Mutations in an antibody Fv against a Paraeggerthella histidine kinase

Target, a histidine kinase from Paraeggerthella (possibly a single domain): MALDNTELAKSGIDYVEAMERFGNNEDLYLRLAVKFLDDPHFSELQKAMDREDIEGSQREAHSLKGVAGNLSFKDLYRAACKMNEVLNASDMDAAWELMPDTQDAYDRVCDALRKIS

Starting Fv, numbered sequentially along each chain: VH: DVQLQESGPSLVKPSQTLSLTCSVTGDSITKQGWSWIRKFPGNRLEYMGFVGSDDDTDYNPSLKSRISITRDTSKNQYYLDLNSVTTEDTATYYCANRRLRYWGQGTLVTVSA VL: DIVLTQSPATLSVTPGNSVSLSCRASQSNTMLLHWYQQKSHESPRLLIKYISRRESGIPSRFSGSGSGTDFTLSINSVETEDFGMYFCQQKDGDLVTFGGGTKLEIK

Folding the sequences together gives this model.
């Protein structure tokens, strides 16, 4: 149950910010964070981008940004912000150029959450 | 950079199954969807269908009873199977990603007795 | 079902002259109209995406325009390497459809 703040930071989880948001309630934060493993927005973003569905891609990037921000997944939040910006400009090719970094940030968060679940 | 390479027979007899492989390098095939397209003599292009990142598929209605597109993520390859071919299936076959940004070189398949 | 009708089927041009290739969609719909070039013995190459955006590496003599159901590929000052087939492409549900193509040939 003890969390290593240094290991979480390597995975893109801003634990200091998370404790500020959650009133130092580590157990509440961890229960909500682990539920992110079931969050569909990254997968649905990838599918919408694959279909060239600009409006669907905009919605999923916006939702991913919101969830990542609320859970203090700082690297994923930054990647989702960039993704949201280019998709709001309807620039699908720029969105695909950002996908490797977004995928990496997503995978690092998910890997960390699997270790603590 | 993603690269695609078609492989398979260049000659198939009528009524047989045409089976082609697309080998993908430079990225994992799990990260996007992948398509098959063909060009007939006379330069008409026909989109045949795709396999998506979740193994979902959709096929051109003109082919739907005869076509199967599958993938093997451990080999980073995806496949076309077209059953019951006739001489009208003679074409150059291309693999491409679903967005049609990366294309293979194409492989001519002749259906002849 | 979306049908893309390209005209003319064949377009003969002297190098140095400019041409316009037409693509008409059977339905007014999305901004997802793309143009491809296919030269002899080559794979299709994306030229113009989203009606008017040139793909990286495509010469500025190529441009796209249009709205609704009517779309145009323009080639200013055609060069000898431009001869070949040109296709428009659009999304049709989860699948895609291509126009019948325009063959650009030397006059």
């Amino acid at each position: 149950m003890a969390l290593d703040n240094t290991e979480l930071a390597k995975s893109g989880i801003d634990y200091v910010e998370a404790m500020e948001r959650f009133g130092n309630n580590e157990d509440l934060y961890l229960r909500l964070a682990v539920k992110f493993l079931d969050d569909p927005h990254f997968s649905e973003l990838q599918k919408a981008m694959d279909r060239e569905d600009i409006e669907g891609s905009q919605r999923e990037a916006h939702s991913l940004k919101g969830v990542a921000g609320n859970l203090s997944f700082k690297d994923l939040y930054r990647a989702a912000c960039k993704m949201n910006e280019v998709l709001n400009a309807s620039d699908m090719d720029a969105a695909w150029e950002l996908m490797p970094d977004t995928q990496d940030a997503y995978d690092r968060v998910c890997d960390a959450l699997r270790k603590i679940s | 950079d993603v690269q695609l390479q078609e492989s398979g027979p260049s000659l198939v007899k009528p009524s047989q199954t045409l089976s082609l492989t697309c080998s993908v390098t430079g990225d994992s095939i799990t990260k996007q969807g992948w398509s098959w397209i063909r060009k007939f003599p006379g330069n008409r292009l026909e989109y045949m269908g795709f396999v998506g990142s979740d193994d979902d598929t959709d096929y051109n209605p003109s082919l739907k009873s005869r076509i199967s597109i599958t993938r093997d993520t451990s080999k980073n390859q995806y496949y076309l199977d077209l059953n019951s071919v006739t001489t009208e299936d003679t074409a150059t076959y291309y693999c491409a990603n679903r967005r049609l940004r990366y294309w293979g070189q194409g492989t001519l398949v002749t259906v002849s007795a | 079902d979306i049908v893309l009708t390209q005209s003319p089927a064949t377009l003969s041009v002297t190098p140095g002259n400019s041409v316009s290739l037409s693509c008409r969609a059977s339905q007014s719909n999305t901004m997802l109209l793309h143009w491809y070039q296919q030269k002899s013995h080559e794979s299709p190459r994306l030229l113009i995406k989203y009606i008017s955006r040139r793909e990286s590496g495509i010469p500025s003599r190529f441009s796209g325009s249009g709205s609704g159901t009517d779309f145009t590929l323009s080639i200013n000052s055609v060069e000898t390497e431009d001869f070949g087939m040109y296709f428009c492409q659009q999304k049709d549900g989860d699948l895609v459809t291509f126009g019948g193509g325009t063959k650009l040939e030397i006059k």

Nothing was assayed; all structures and effects on binding are model predictions.

Step 1. Glutamate was put in place of VH Gly33, in CDR-H1, whose backbone hydrogen-bonded to target Asp50. The predicted verdict on this variant was a severely impaired binder, and the starting design remained the reference. The model could not place it reliably on the target. A larger, acidic side chain probably crowded the site and repelled Asp50.

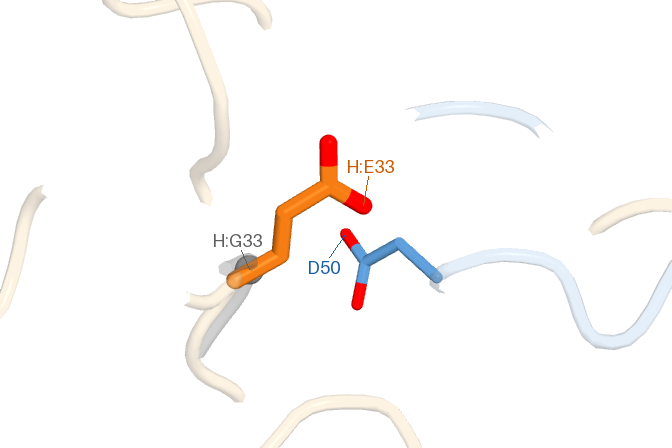
Glutamate in place of VH Gly33 near target Asp50, with the variant laid onto the earlier pose (old side chain gray, new orange, target residues blue). The close-ups each come from a single predicted structure, whose polar contacts are dashed; some don't hold up in repeat predictions, and the text doesn't count them.

Step 2. Threonine went in place of VH Ser53 (CDR-H2), which grazed target Lys47, and glutamine in place of VH Arg98 (CDR-H3), which lay against target Asp50 and Arg51 and formed a salt bridge with Asp50. Binding-wise, the variant was predicted to be improved, and it became the reference. Thr53 brushed target Ser43, Gln46, Lys47 and Asp50, while Gln98 still rested on Asp50. VL Asp94 gained a salt bridge with target Arg51, and VH Arg99 lost its own with target Asp93. Removing a positive charge beside Arg51 may have helped, though neither mutation was tested alone.

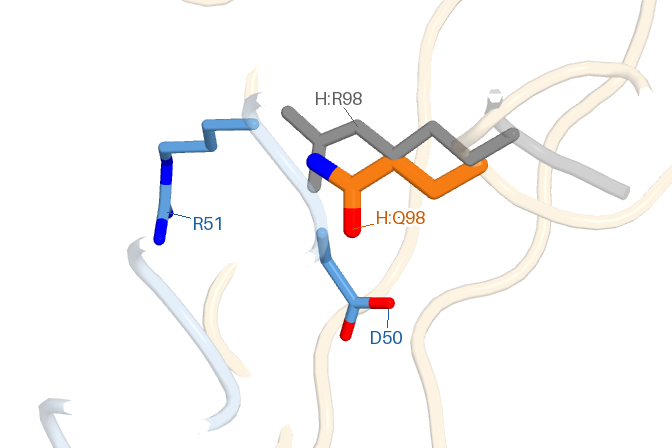
Glutamine in place of VH Arg98, with target Asp50 and Arg51.

Step 3. Arginine was put in place of VH Lys31 (CDR-H1), then only lightly touching target Gln46 and Gln103, and lysine in place of VL Arg53 (CDR-L2), which formed salt bridges with target Asp91 and Asp93. The binder bearing both outperformed the reference in the model and replaced it. Arg31 hydrogen-bonded to Gln46 through its backbone, packed against and hydrogen-bonded to Gln103, and formed salt bridges with target Asp104 and Asp107. Lys53 kept the bridge to Asp91 and lay against Asp93. Arginine's broad guanidinium group plausibly suited the acidic helical patch, but the gain belonged to the pair.

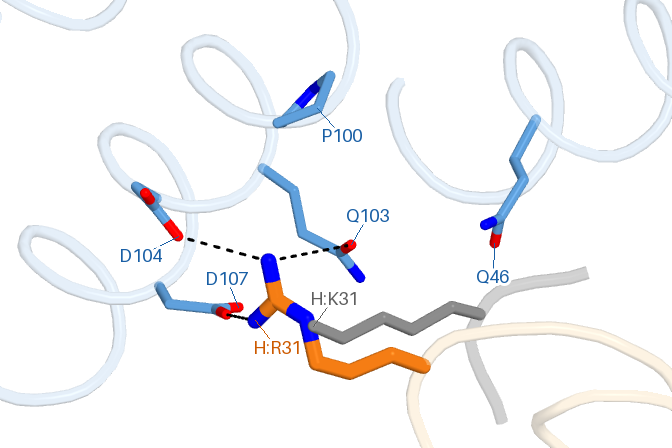
Arginine in place of VH Lys31, with target Gln46, Gln103, Asp104 and Asp107.

Step 4. Glycine was tried in place of VH Gln98, which rested on target Asp50. From what the model said, this likely diminished binding, and it was dropped. Gly98 hardly reached Asp50. CDR-H1 made some new contacts, but VH Arg31 lost its bridge to target Asp107, and VL Lys49 and Tyr50 no longer packed on target Asp93 and Met92, respectively. Deleting the side chain probably left a gap and loosened the fit.

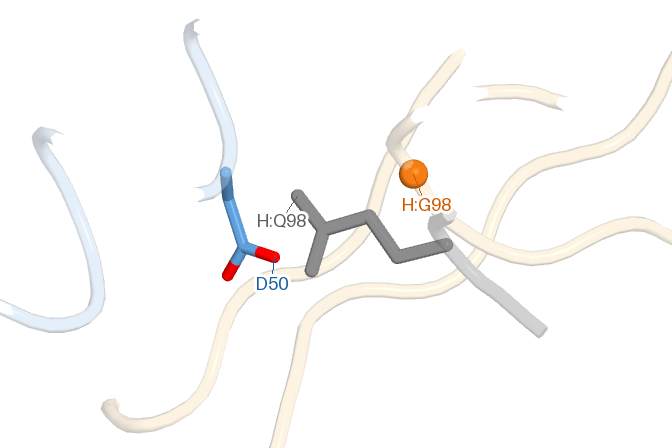
Glycine in place of VH Gln98, with target Asp50.

Step 5. Arginine went in place of VL Tyr50 (CDR-L2), which lay against target Met92 and Asp93, and glycine in place of VL Asp94 (CDR-L3), the salt-bridge partner of target Arg51. Versus the reference, the variant was predicted to bind far worse, and it was discarded. No dependable pose emerged. Arginine might complement nearby acids, yet it was probably a poor substitute for a flat ring against methionine; the glycine could also have contributed.

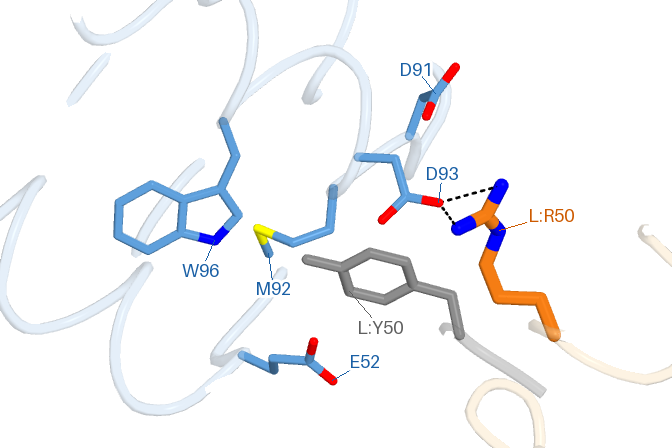
Arginine in place of VL Tyr50, with target Glu52, Met92, Asp93 and Trp96.

Step 6. Glycine was put in place of VH Asp56 (CDR-H2), which just reached target Lys47, and glutamate in place of VH Arg101 (CDR-H3), which by then had no stable target contact. The computed affinity trailed that of the reference by a wide margin, and neither was kept. Neither new residue held a contact, and VH Arg31 lost its links to target Gln46 and Asp107. Direct contacts explained little, but Arg101 had paired with target Glu52 and Asp93 in the starting design, so reversing its charge may have brought repulsion.

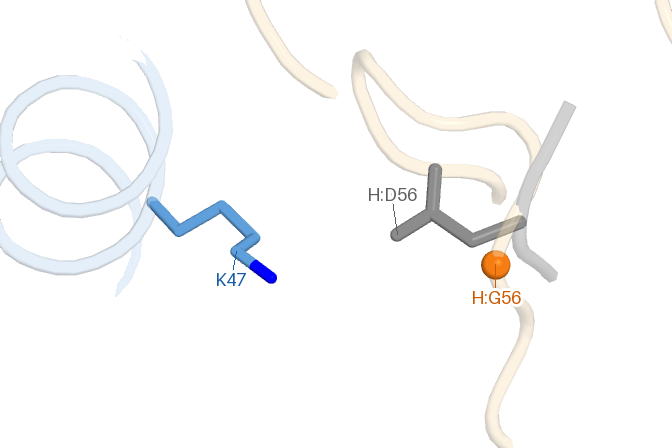
Glycine in place of VH Asp56, with target Lys47.

Step 7. Leucine went in place of VH Arg31, which engaged target Gln46, Gln103, Asp104 and Asp107, and proline in place of VL Gly93 (CDR-L3), which skimmed target Arg51. The model's verdict was a greatly impaired binder, and the reference stood. The bound arrangement was uncertain. Leucine's side chain offers neither charge nor hydrogen bonds to that polar patch, and proline may separately have distorted CDR-L3.

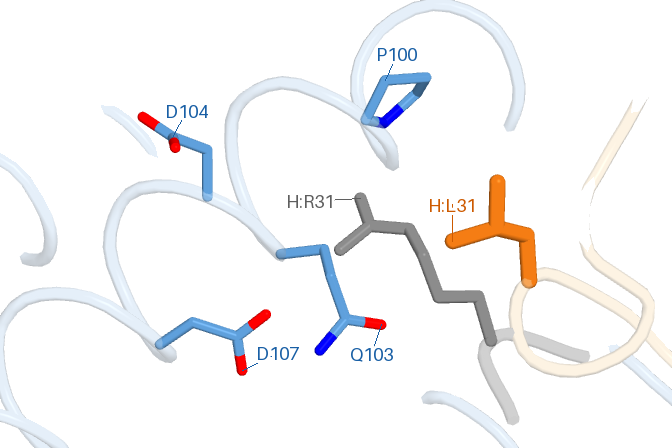
Leucine in place of VH Arg31, with target Gln103, Asp104 and Asp107.

Step 8. Isoleucine was tried in place of VH Thr53, which in the reference only brushed target Gln46. Predicted binding was impaired, so threonine stayed. Ile53 packed against target Ser43 and Gln46, but closer contact brought no benefit. These polar helix residues probably favored a small hydroxyl-bearing neighbor over a larger hydrocarbon.

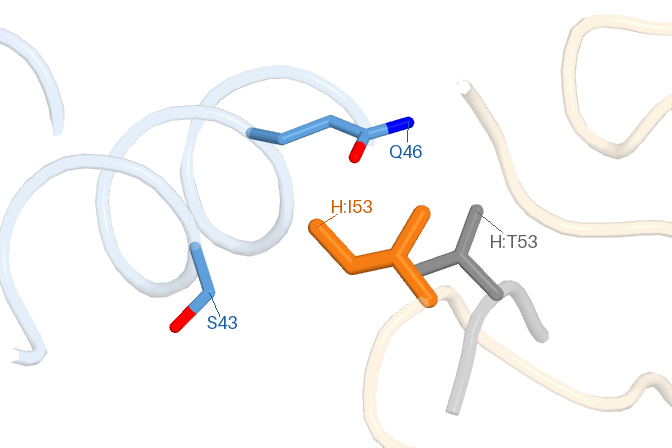
Isoleucine in place of VH Thr53, with target Ser43 and Gln46.

Step 9. Tyrosine was put in place of VH Gln98, the residue lying against target Asp50. The binder bearing it badly underperformed the reference in the model and was set aside. Tyr98 still met Asp50, and VL Leu32 gained contact with target Met92, but VH Arg31 lost interactions with target Gln46, Gln103 and Asp104. The bulky ring may have pushed the partners out of register. Alongside the arginine and glycine results, this suggested a preference for a neutral, medium-sized side chain.

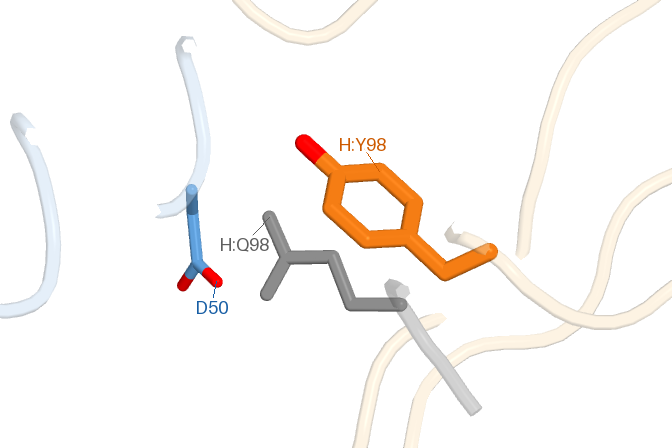
Tyrosine in place of VH Gln98, with target Asp50.

Step 10. Glutamate went in place of VL Asp94, which formed a salt bridge with target Arg51. According to the model, this likely had little effect on binding, and the reference was unchanged. Glu94 preserved the bridge and also packed against Arg51. The site apparently accommodated the extra methylene without rewarding it.

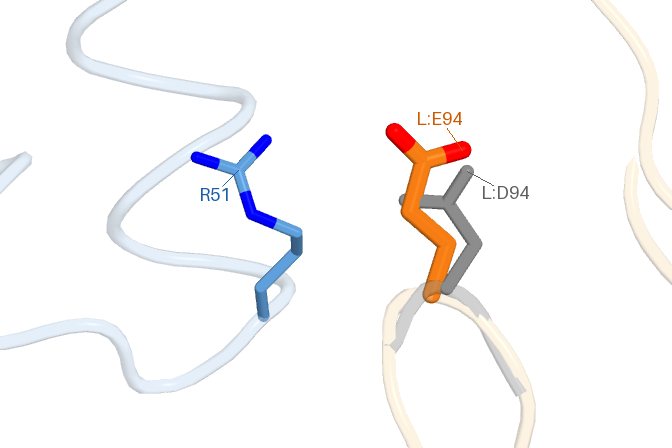
Glutamate in place of VL Asp94, with target Arg51.

Step 11. Threonine was put in place of VH Arg31, the partner of target Gln46, Gln103, Asp104 and Asp107, and phenylalanine in place of VL Tyr50, which rested on target Met92 and Asp93. Against the reference, the variant was expected to bind much worse, and it was not retained. Thr31 kept only the backbone hydrogen bond to Gln46. Phe50 held on to Met92 but not Asp93, and VL Lys91 lost its hydrogen bond to the backbone of target Asp50. Losing arginine's reach and charge seemed the likelier cause, though the missing tyrosine hydroxyl could have mattered too.

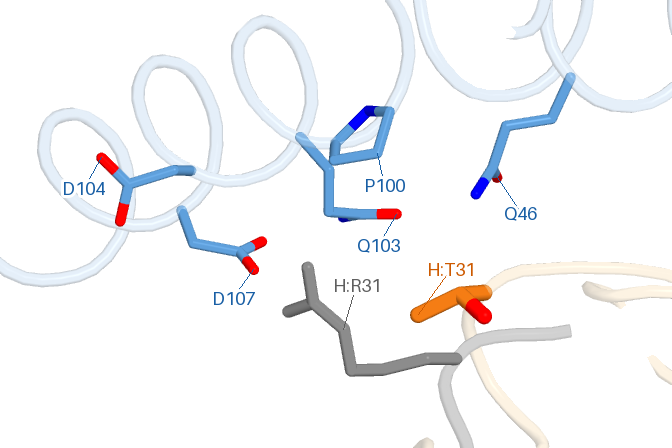
Threonine in place of VH Arg31, with target Gln46, Gln103, Asp104 and Asp107.

Step 12. Leucine went in place of VH Asp54 (CDR-H2), which formed a salt bridge with target Lys47, and phenylalanine in place of VL Leu32 (CDR-L1), which grazed target Glu52 and Met92. The modelled affinity fell far short of the reference's, and both were dropped. Leu54 packed on target Ser43 and Lys47, and Phe32 on target Ile54. VH Phe50 and Asp58 picked up target Arg51, while VH Arg31 lost its bond to target Gln46. The added packing may not have repaid the lost charge pairing, or the larger ring may have disturbed the fit.

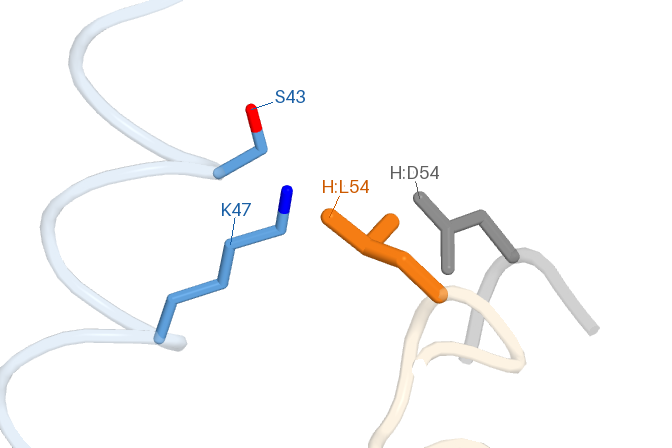
Leucine in place of VH Asp54, with target Ser43 and Lys47.

Step 13. Glycine was put in place of both VH Asp54, the partner of target Lys47, and VL Lys91 (CDR-L3), which hydrogen-bonded to the backbone of target Asp50 and lay against target Arg51 and Glu52. The computed verdict was a heavily impaired binder, so the reference held. The model settled on no trustworthy complex. Each chain had lost a charged side chain that gripped this stretch of the target, and either loss might have been responsible.

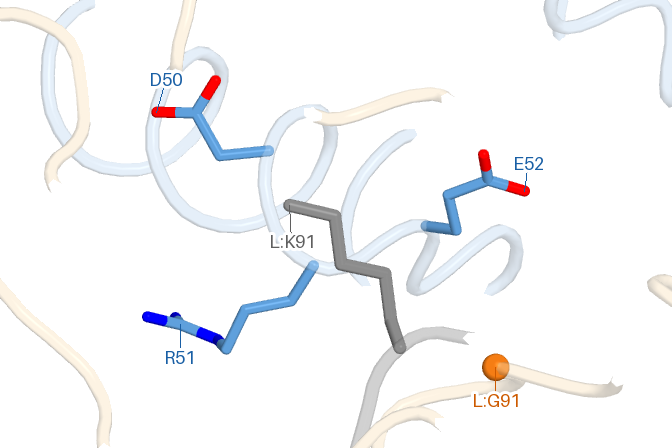
Glycine in place of VL Lys91, with target Asp50, Arg51 and Glu52.

Step 14. Serine went in place of VL Tyr50, which covered target Met92 and Asp93, and alanine in place of VL Gly93, in slight contact with target Arg51. In predicted binding the variant was sharply impaired, and it was discarded. Its docking was unreliable. Serine retained a hydroxyl but was probably too short to cover Met92, and alanine may have restricted a loop conformation open to glycine.

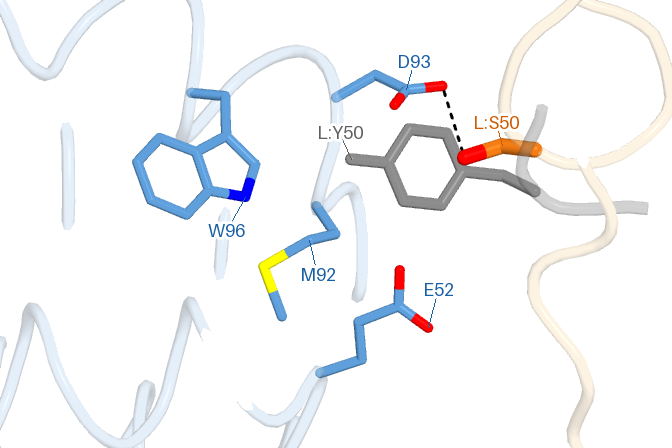
Serine in place of VL Tyr50, with target Glu52, Met92, Asp93 and Trp96.

Step 15. Asparagine was tried in place of VH Arg99 (CDR-H3), which packed against target Trp96. The binder bearing it performed far below the reference in the model, and arginine stayed. No convincing pose was found, and this time a single mutation was responsible. Arginine can lay its flat, charged end over an indole ring, an interaction that short, neutral asparagine probably could not reproduce.

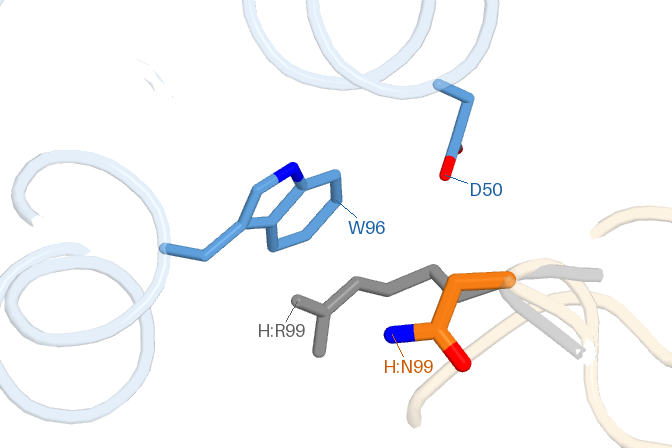
Asparagine in place of VH Arg99, with target Asp50 and Trp96, the variant laid onto the earlier pose.

Step 16. Lysine went in place of VH Arg99, the residue against target Trp96, and asparagine in place of VL Tyr50, which contacted target Met92 and Asp93. By the model's account, the pair likely diminished binding severely, and neither was carried forward. The complex could not be predicted with confidence. Lysine kept the charge without the planar group, and asparagine removed the aromatic ring. With both changed, whether lysine alone would serve remained open.

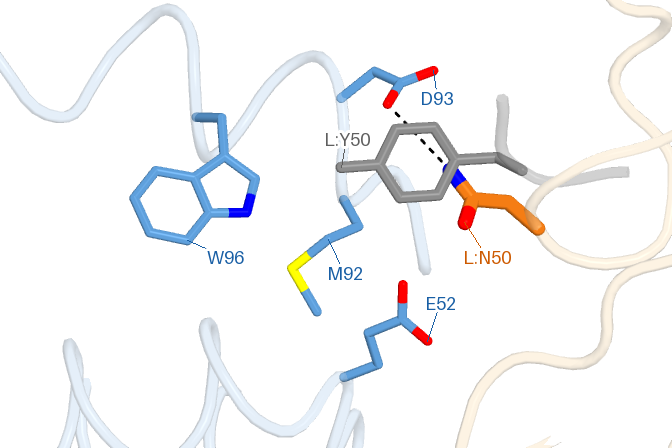
Asparagine in place of VL Tyr50, with target Glu52, Met92, Asp93 and Trp96.

Step 17. Asparagine was put in place of VL Asp94, which was salt-bridged to target Arg51. Versus the reference, the variant was predicted to bind better, and it became the new reference. Asn94 packed against Arg51 with no salt bridge. The contacts did not fully explain the gain. Since aspartate and glutamate had performed alike, shedding a negative charge near a largely acidic surface may have been worth more than the ion pair.

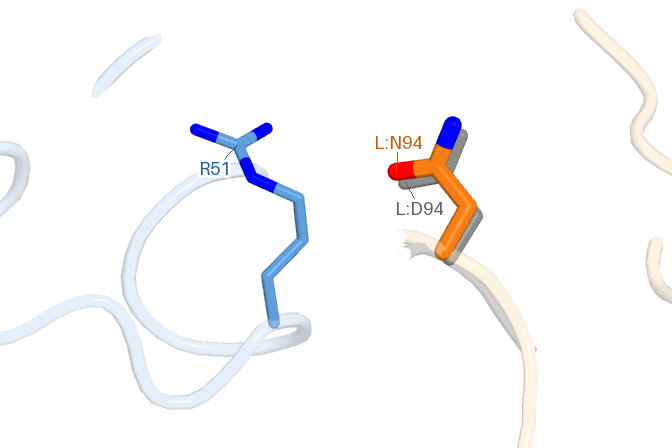
Asparagine in place of VL Asp94, with target Arg51.

Step 18. Threonine went in place of VH Asp54, salt-bridged to target Lys47, and glutamate in place of VL Asn94, which rested on target Arg51. The predicted affinity lagged far behind that of the reference, which was retained. The pose shifted: Thr54 packed on target Ser43, Gln46 and Lys47, Glu94 had no lasting contact, and VH Arg31 lost its backbone bonds to target Gln46 and Gln103. Glutamate had matched aspartate in step 10, so it probably gave back asparagine's gain, while losing the Lys47 bridge may have caused the further drop.

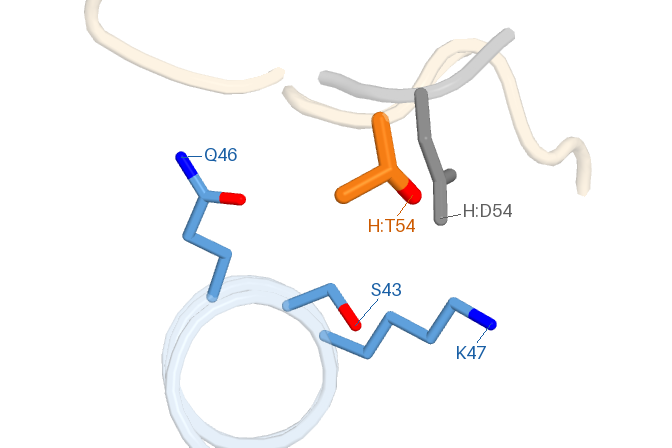
Threonine in place of VH Asp54, with target Ser43, Gln46 and Lys47, the old binder laid onto the new pose.

The best design overall came from step 17 and carried VH Arg31, Thr53 and Gln98 with VL Lys53 and Asn94. It was predicted to bind far better than the starting Fv, with a confidently modelled interface.

Final sequence: VH: DVQLQESGPSLVKPSQTLSLTCSVTGDSITRQGWSWIRKFPGNRLEYMGFVGTDDDTDYNPSLKSRISITRDTSKNQYYLDLNSVTTEDTATYYCANQRLRYWGQGTLVTVSA VL: DIVLTQSPATLSVTPGNSVSLSCRASQSNTMLLHWYQQKSHESPRLLIKYISKRESGIPSRFSGSGSGTDFTLSINSVETEDFGMYFCQQKDGNLVTFGGGTKLEIK

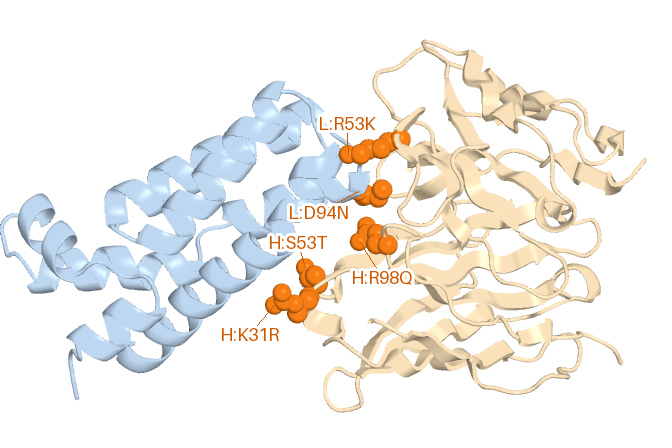
The final complex, with the target pale blue, the binder pale orange and side chains that differ from the start as orange spheres.

On this mostly helical, acid-rich surface, the predictions favored well-placed positive charges: VH Arg31 at target Gln103, Asp104 and Asp107; VL Lys49 and Lys53 at target Asp93; and VL Lys91 at target Asp50, Arg51 and the loop residue Glu52, which VL His34 also hydrogen-bonded. They favored VH Arg99 against target Trp96, an aromatic VL Tyr50 over target Met92, and acidic VH Asp54 opposite target Lys47. Support for Arg31, Tyr50, Asp54 and Lys91 came from paired mutations, so their individual weight was less certain.

Elsewhere, modest neutral polar side chains fared best: glutamine at VH 98 against target Asp50, asparagine at VL 94 against target Arg51, and threonine at VH 53 near target Gln46. The predictions argued against glutamate at VH 33, isoleucine at VH 53, glycine or tyrosine at VH 98 and asparagine at VH 99. They also disfavored variants that reversed the charge at VH 101 or traded the key charged contacts for extra packing.